# Side-chain swaps in a minibinder for precorrin-2 dehydrogenase

The target is precorrin-2 dehydrogenase from Propionibacteriales.

Target sequence: MTNIPNASPRTPAYLAGLLLAGRVVVVVGGGRVAKRRVPKLLQAGALVTIVSPVLHPDLAGFADTGRITWRERVFTASDLDGAWYVIAATDSARVNADVAAEAEVRHTFCVRADRAEAGSAWTPATGIVEDAVVAVLTDHDPRRAKELRDRVVEALGGGPG

Starting binder: LEGLSGKEKKKAKREIKNAERYRRILKKKYLEALAIIRKKGLKNLSEEELTSLLFIMMQDEDADPEVLDEVSQAIREKSGNENFHWKNFEAQ

Structure prediction before any mutation:
């Protein structure tokens, strides 16, 4: 049964829910990706550290109230010490590659926001149906994942998660 | 701002100043990336170069979607990945 290529569409990713409450998550980059991801990480109870010289205005309140730790500088390898999960989301492909490589050495899963195939974790398209989370992953087609998620959620009377 | 302490007012003004600085930095990076593209031309930039420039440009909330679409098309043509689109970065 091994080696049946192209028998059906599939994703190389194993879908899992991460229990992040009380666990350190490091987000390298403070732009639009961080703005979108950080609130959901906080909702999951993660201890969020952002490493970036610049921070999106919508995140400034979290830093000022201590809901996140903001390291206002460029990334260094020691920033990943103690991290359970890593998001590389700077505007520099070189920095994102360095973050992913350092996470790999530490056996820590890393999302690369600029090049999903070069990271070790993907964020699925998610939605909420009743008391459940629906998650969709596709092979290198996140817009299709979002479209499929929307169709499932609409068919079942739910909303995006 | 009535009722706010002097410390609270200073904090609010700092937040506005930081937001203005953030927007200026992103606009500058967008324009620098666009200048590279206009100077070299889409055909003369590698897929890797175009992908990096596109990721920079899409960080600017005021980026021109027609420009982003043009760069996305060039990347699709060079890579053969018909599913590539700059909006994919928003899903990641």
């Amino acid at each position: 049964m091994t080696n049946i290529p192209n028998a059906s569409p599939r994703t190389p990713a194993y879908l899992a829910g991460l229990l992040l409450a009380g666990r350190v998550v490091v987000v390298v980059g403070g732009g639009r990706v961080a703005k979108r991801r950080v609130p959901k990480l906080l909702q999951a109870g993660a201890l969020v550290t952002i490493v970036s010289p610049v921070l999106h205005p919508d995140l400034a309140g979290f830093a000022d109230t201590g809901r996140i730790t903001w390291r206002e500088r460029v990334f260094t390898a020691s920033d990943l010490d103690g991290a359970w999960y890593v998001i590389a989301a700077t505007d520099s492909a070189r920095v994102n590659a360095d973050v992913a490589a350092e996470a790999e050495v530490r056996h820590t899963f890393c999302v690369r926001a600029d090049r999903a195939e070069a990271g070790s974790a993907w964020t699925p398209a998610t939605g909420i149906v009743e008391d459940a989370v629906v998650a969709v992953l596709t092979d290198h087609d996140p817009r299709r994942a979002k479209e499929l998620r929307d169709r499932v959620v609409e068919a079942l009377g739910g909303g995006p998660g | 701002l009535e009722g706010l302490s002097g410390k609270e007012k200073k904090k609010a003004k700092r937040e506005i100043k930081n937001a203005e600085r953030y927007r200026r930095i992103l606009k500058k990076k967008y324009l620098e990336a666009l200048a590279i593209i206009r100077k070299k031309g889409l055909k003369n930039l590698s897929e890797e170069e175009l992908t990096s420039l596109l990721f920079i440009m899409m960080q600017d909330e005021d980026a021109d979607p027609e420009v982003l679409d043009e760069v996305s098309q060039a990347i699709r043509e060079k890579s053969g990945n018909e599913n590539f689109h700059w909006k994919n970065f928003e899903a990641q």

All structures here are computed rather than measured, as is every verdict on whether a swap strengthens, weakens or maintains binding.

## Isoleucine in place of Tyr22

With isoleucine in place of Tyr22 in the binder's first helix, the candidate comes out far behind the starting design in the prediction. Tyrosine lies against the target's Gly31 and the stretch from Val54 to Pro57, whereas the variant finds no reliable placement. A short, branched side chain probably cannot cover this patch as a broad ring does.

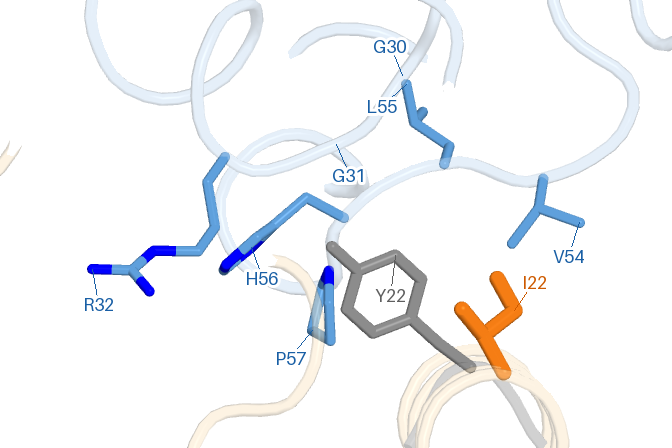
Isoleucine (orange) in place of Tyr22 (gray), overlaid on the earlier pose, with target residues including Gly31 and Val54 to Pro57 in blue. Only one of the repeated predictions is pictured each time, with dashes for its possible hydrogen bonds; only those that persist from model to model count as bonds in the text.

## Glycine in place of Glu61, isoleucine in place of Ala91

Predicted binding is reduced with glycine in place of Glu61 and isoleucine in place of Ala91. The binder's Glu61, in a loop, rests on target Arg32 and hydrogen-bonds to target His56, while its Ala91 meets target Pro142. The candidate's position is uncertain. Glycine removes a side chain and isoleucine adds bulk close to a helical backbone, so either could be responsible.

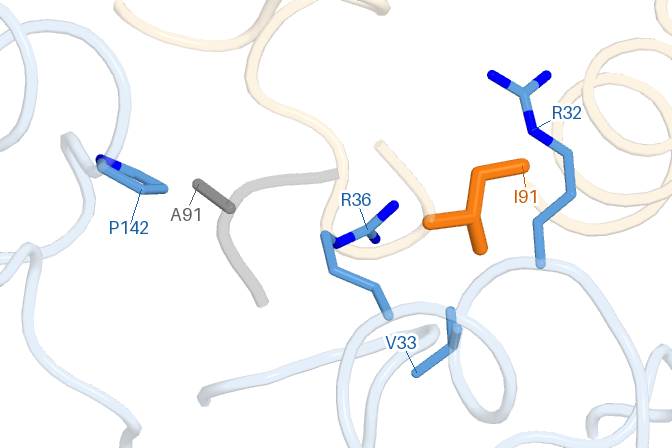
Isoleucine in place of Ala91, overlaid on the earlier pose near target Arg36 and Pro142.

## Leucine in place of Lys11, methionine in place of Ala19

A candidate with leucine in place of Lys11 and methionine in place of Ala19 is predicted to bind more weakly. These first-helix positions originally touch target Asp64 and Pro57, respectively, and no dependable arrangement emerges after the swaps. Losing a positive charge near Asp64 and crowding Pro57 are both plausible costs.

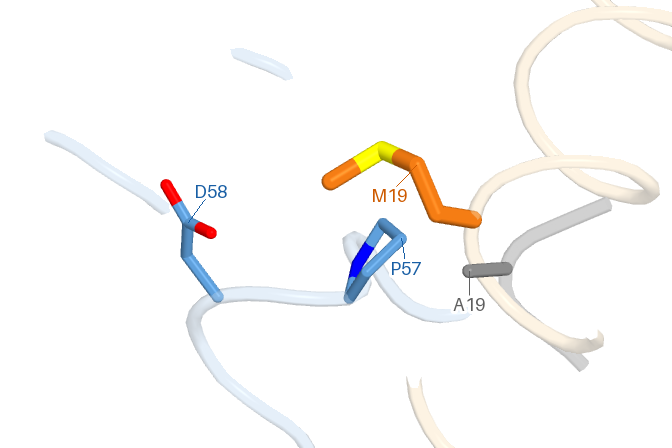
Methionine in place of Ala19, beside target Pro57 and Asp58.

## Aspartate in place of Glu61

Aspartate in place of Glu61 leaves predicted binding essentially unchanged. The shorter acid gives up the packing against target Arg32 and the hydrogen bond to target His56, but forms a salt bridge with Arg32. Binder Arg21 also pairs with target Glu72. Gains and losses appear to cancel, and the starting design remains the running best.

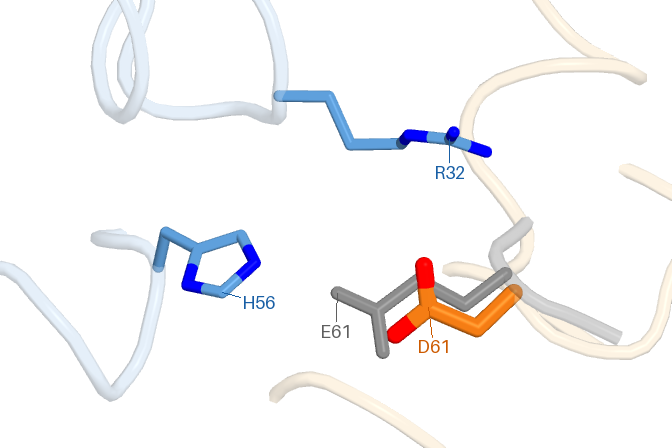
Aspartate in place of Glu61, with target Arg32 and His56.

## Leucine in place of Ala91

With leucine in place of Ala91, near the binder's C-terminus, predicted binding is improved. Alanine reaches only target Pro142, while leucine also lies against target Arg143 and Lys146. Arginine and lysine carry their charges on hydrocarbon stems, which may explain why a nonpolar side chain suits this basic patch. The candidate becomes the running best.

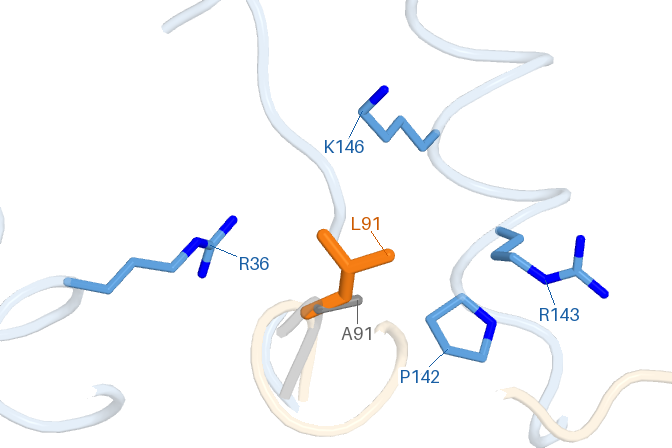
Leucine in place of Ala91, among target Arg36, Pro142, Arg143 and Lys146.

## Isoleucine in place of Thr51

Isoleucine in place of Thr51, in the second helix, comes out behind the running best in the prediction. Threonine only grazes target Asp114, whereas isoleucine settles against target Arg115, and the binder's Asn18 and Arg21 gain polar contacts. However, binder His85 leaves target Arg143, and binder Gln92 leaves target Ala116. These losses near the binder's tail may outweigh the gains.

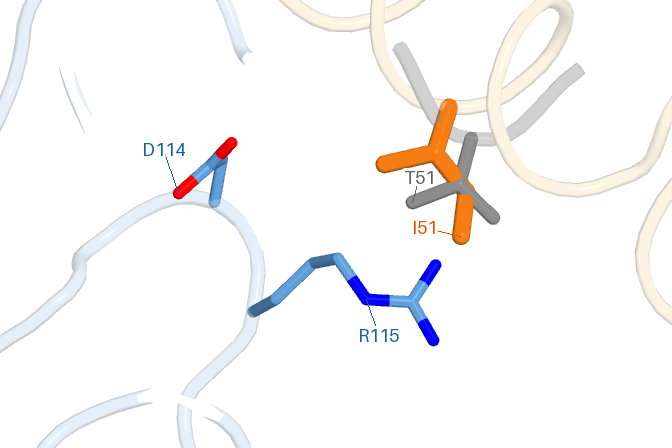
Isoleucine in place of Thr51, next to target Asp114 and Arg115.

## Aspartate in place of His85

Putting aspartate in place of His85 reduces predicted binding. This loop histidine leans on target Arg143, and although an acid might seem a natural partner for arginine, aspartate makes no lasting target contact. The binder's Phe55, Gln59 and Asn83 also lose contacts with target Val33, Arg32 and Asp141, respectively. The ring's fit seems to matter more here than an opposite charge.

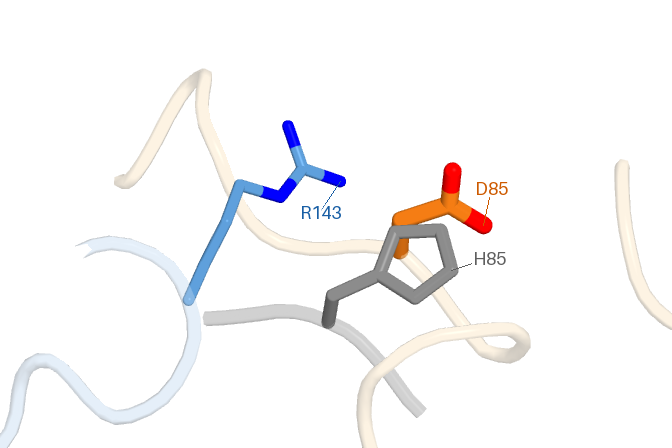
Aspartate in place of His85, with target Arg143.

## Methionine in place of Phe55, isoleucine in place of Gln59

The candidate carrying methionine in place of Phe55 and isoleucine in place of Gln59 is predicted to bind much more weakly. In the running best, Phe55 nestles among the target's Val33, Thr90, Asp91, Ala113 and Asp114, and Gln59 hydrogen-bonds to the backbone of target Arg32. The variant cannot be placed with confidence. Methionine lacks the rigid ring and isoleucine lacks the amide, but their effects cannot be separated.

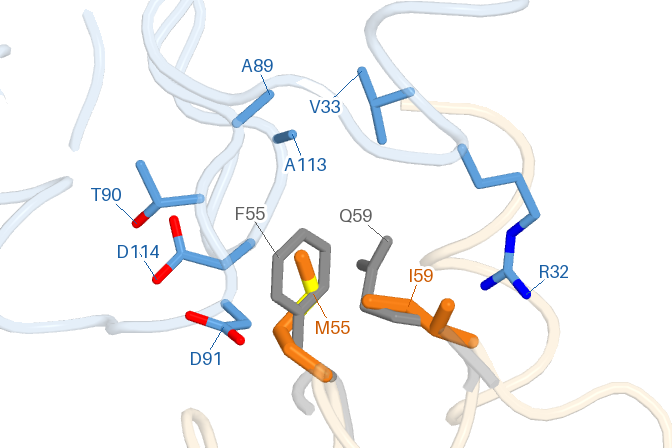
Methionine in place of Phe55 and isoleucine in place of Gln59, with target Arg32, Val33, Asp91 and Asp114.

## Alanine in place of Lys29, glutamate in place of Gln92

Predicted binding is greatly reduced with alanine in place of Lys29 and glutamate in place of Gln92. The lysine forms a salt bridge with target Asp91. The glutamine makes a backbone hydrogen bond to target Arg37 and touches target Ala116 and Pro142. No convincing complex emerges for the candidate. Alanine cannot keep the salt bridge, though the added terminal charge may share the blame.

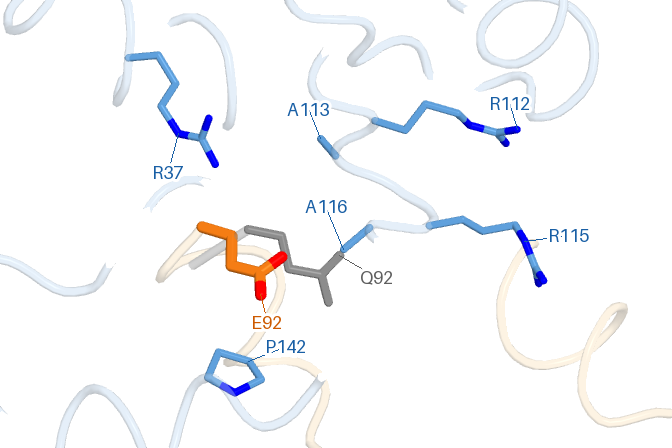
Glutamate in place of Gln92, near target Arg37, Ala116 and Pro142.

## Tyrosine in place of Met58

With tyrosine in place of Met58, in the second helix, the binder is predicted to bind more tightly. Tyrosine keeps the backbone hydrogen bond to target Arg32 and adds packing against the same residue. Aromatic rings often lie favorably against arginine, a likely source of the gain. This swap joins Leu91 in the running best.

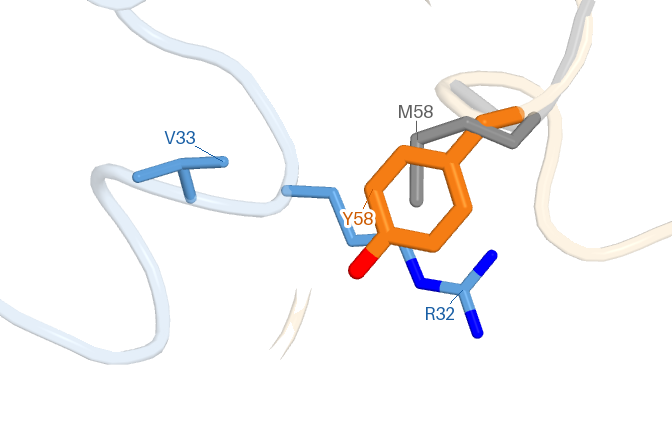
Tyrosine in place of Met58, beside target Arg32 and Val33.

## Valine in place of Tyr58

Valine in place of Tyr58 falls far behind in the prediction. The backbone hydrogen bond to target Arg32 survives, but the packing goes. Binder Phe55 also parts from target Val33, and binder Gln59 and Glu61 lose their hydrogen bonds to target Arg32 and His56. Valine, short and poorly suited to helices, apparently fails to support the surrounding contacts.

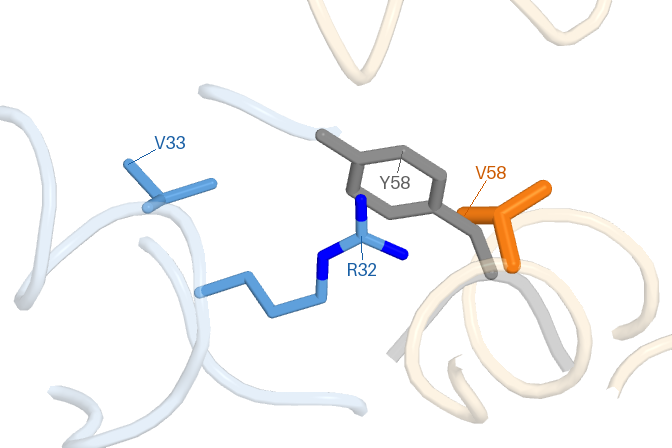
Valine in place of Tyr58, beside target Arg32 and Val33.

## Tryptophan in place of Tyr22, isoleucine in place of Gln92

Combining tryptophan in place of Tyr22 with isoleucine in place of Gln92 reduces predicted binding. Tryptophan still covers target Val54 to Pro57 and adds Gly31. Isoleucine retains the contacts with target Arg37 and Ala116 and adds a backbone hydrogen bond to target Thr123. Binder Glu61 even gains a salt bridge with target Lys35. The contacts do not explain this setback.

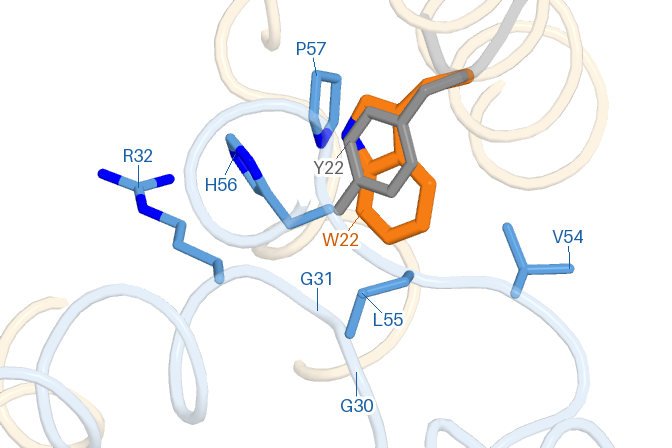
Tryptophan in place of Tyr22, with target Gly31 and Val54 to Pro57.

## Leucine in place of Tyr22, isoleucine in place of Thr51

With leucine in place of Tyr22 and isoleucine in place of Thr51, the candidate is predicted to bind far more weakly. Leucine keeps target Val54, His56 and Pro57 but misses Leu55. Isoleucine again meets target Arg115, and binder Glu61 pairs with target Lys35. Since Ile51 alone is unfavorable in an earlier design, the missing ring may be only part of the cause.

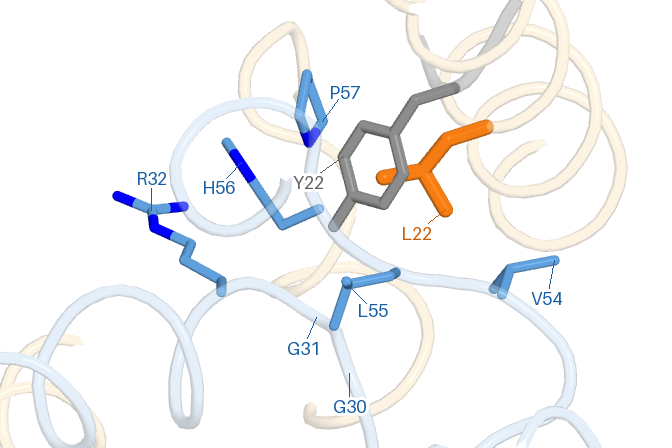
Leucine in place of Tyr22, with target Val54, Leu55, His56 and Pro57.

## Alanine in place of Ser52, glutamate in place of Lys87

Alanine in place of Ser52 and glutamate in place of Lys87 together come out ahead in the prediction. Position 52 only brushes target Ala93, before and after. Lys87 has no persistent target partner, and glutamate just reaches target Arg143. Nearby, binder His85 gains a hydrogen bond to Arg143, while binder Leu91 gains a backbone hydrogen bond to target Arg37 and packing against target Ala125.

The charge reversal may suit this basic region, and alanine may steady the second helix, but neither swap is tested alone. Both pass into the running best.

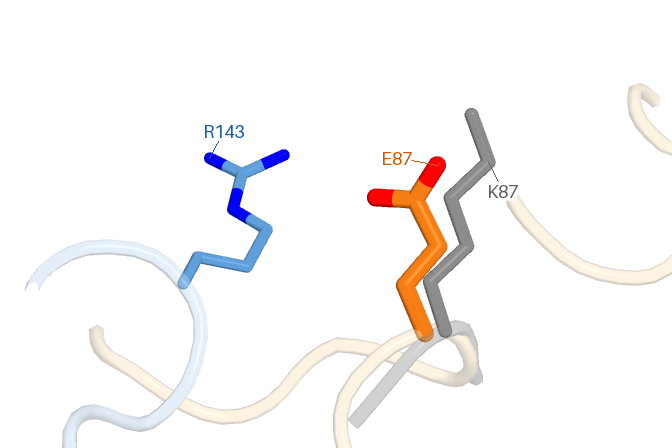
Glutamate in place of Lys87, with target Arg143.

## Tryptophan in place of Tyr22, lysine in place of Gln92

Predicted binding is sharply reduced with tryptophan in place of Tyr22 and lysine in place of Gln92. Tryptophan again adds target Gly31. Glutamine has a backbone hydrogen bond to target Arg37 and rests on target Ala113 and Ala116, whereas lysine merely skims the surface. Binder Glu90 loses its backbone hydrogen bond to target Arg36, and binder Leu91 leaves target Ala125. Repulsion between lysine and the target's arginines could explain the looser tail, although tryptophan may contribute to the outcome.

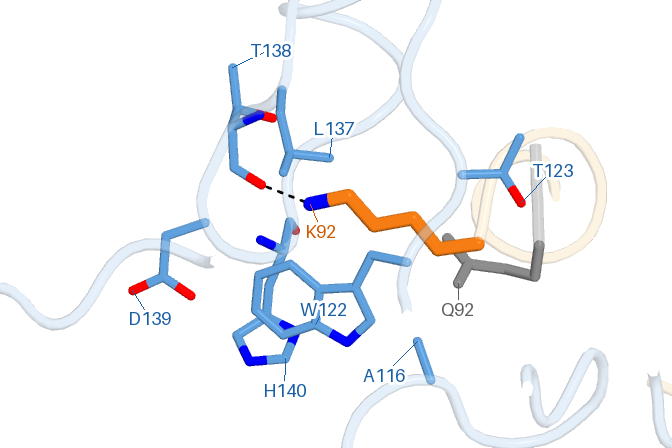
Lysine in place of Gln92, near target Ala116, Trp122 and Thr123.

## The resulting design and the target's preferences

The best design overall carries Ala52, Tyr58, Glu87 and Leu91. It comes out far ahead of the start in the prediction, with a confidently modelled interface.

Final binder: LEGLSGKEKKKAKREIKNAERYRRILKKKYLEALAIIRKKGLKNLSEEELTALLFIMYQDEDADPEVLDEVSQAIREKSGNENFHWENFELQ

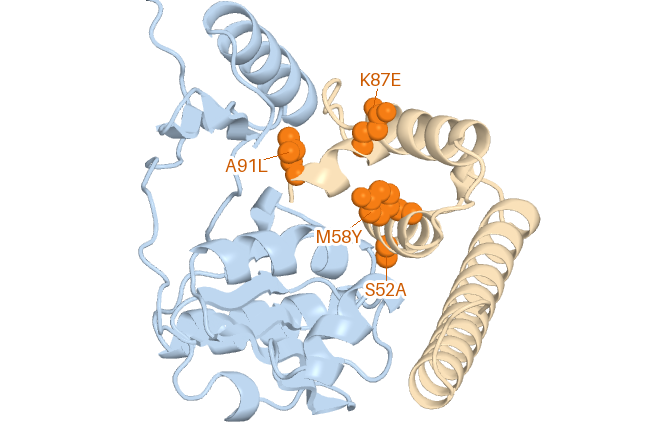
The final complex, with the target pale blue, the binder pale orange and the swapped side chains as orange spheres.

The predictions favor aromatic side chains along the binder's first two helices: Tyr22 over target Val54 to Pro57, Tyr58 against target Arg32, and probably Phe55 among target Val33, Thr90, Ala113 and Asp114. Either acid serves at binder position 61. Binder Lys29 and Gln59 supply polar links to target Asp91 and Arg32, though, like Phe55, they are changed only in paired swaps.

At the binder's tail, which faces the target's Arg36, Arg37, Arg143 and Lys146, the predictions favor histidine at 85 and leucine at 91. They also favor glutamate at 87 together with alanine at 52, and no candidate that replaces Gln92 comes out ahead. The untested Glu90 forms salt bridges with target Arg32 and Lys146.

The predictions argue against short, branched side chains at binder positions 22 and 58, isoleucine at 51, aspartate at 85 and probably a positive charge at 92. Overall, they favor added packing against the target's basic side chains, provided that the tail and the contacts around target Arg32 stay in place.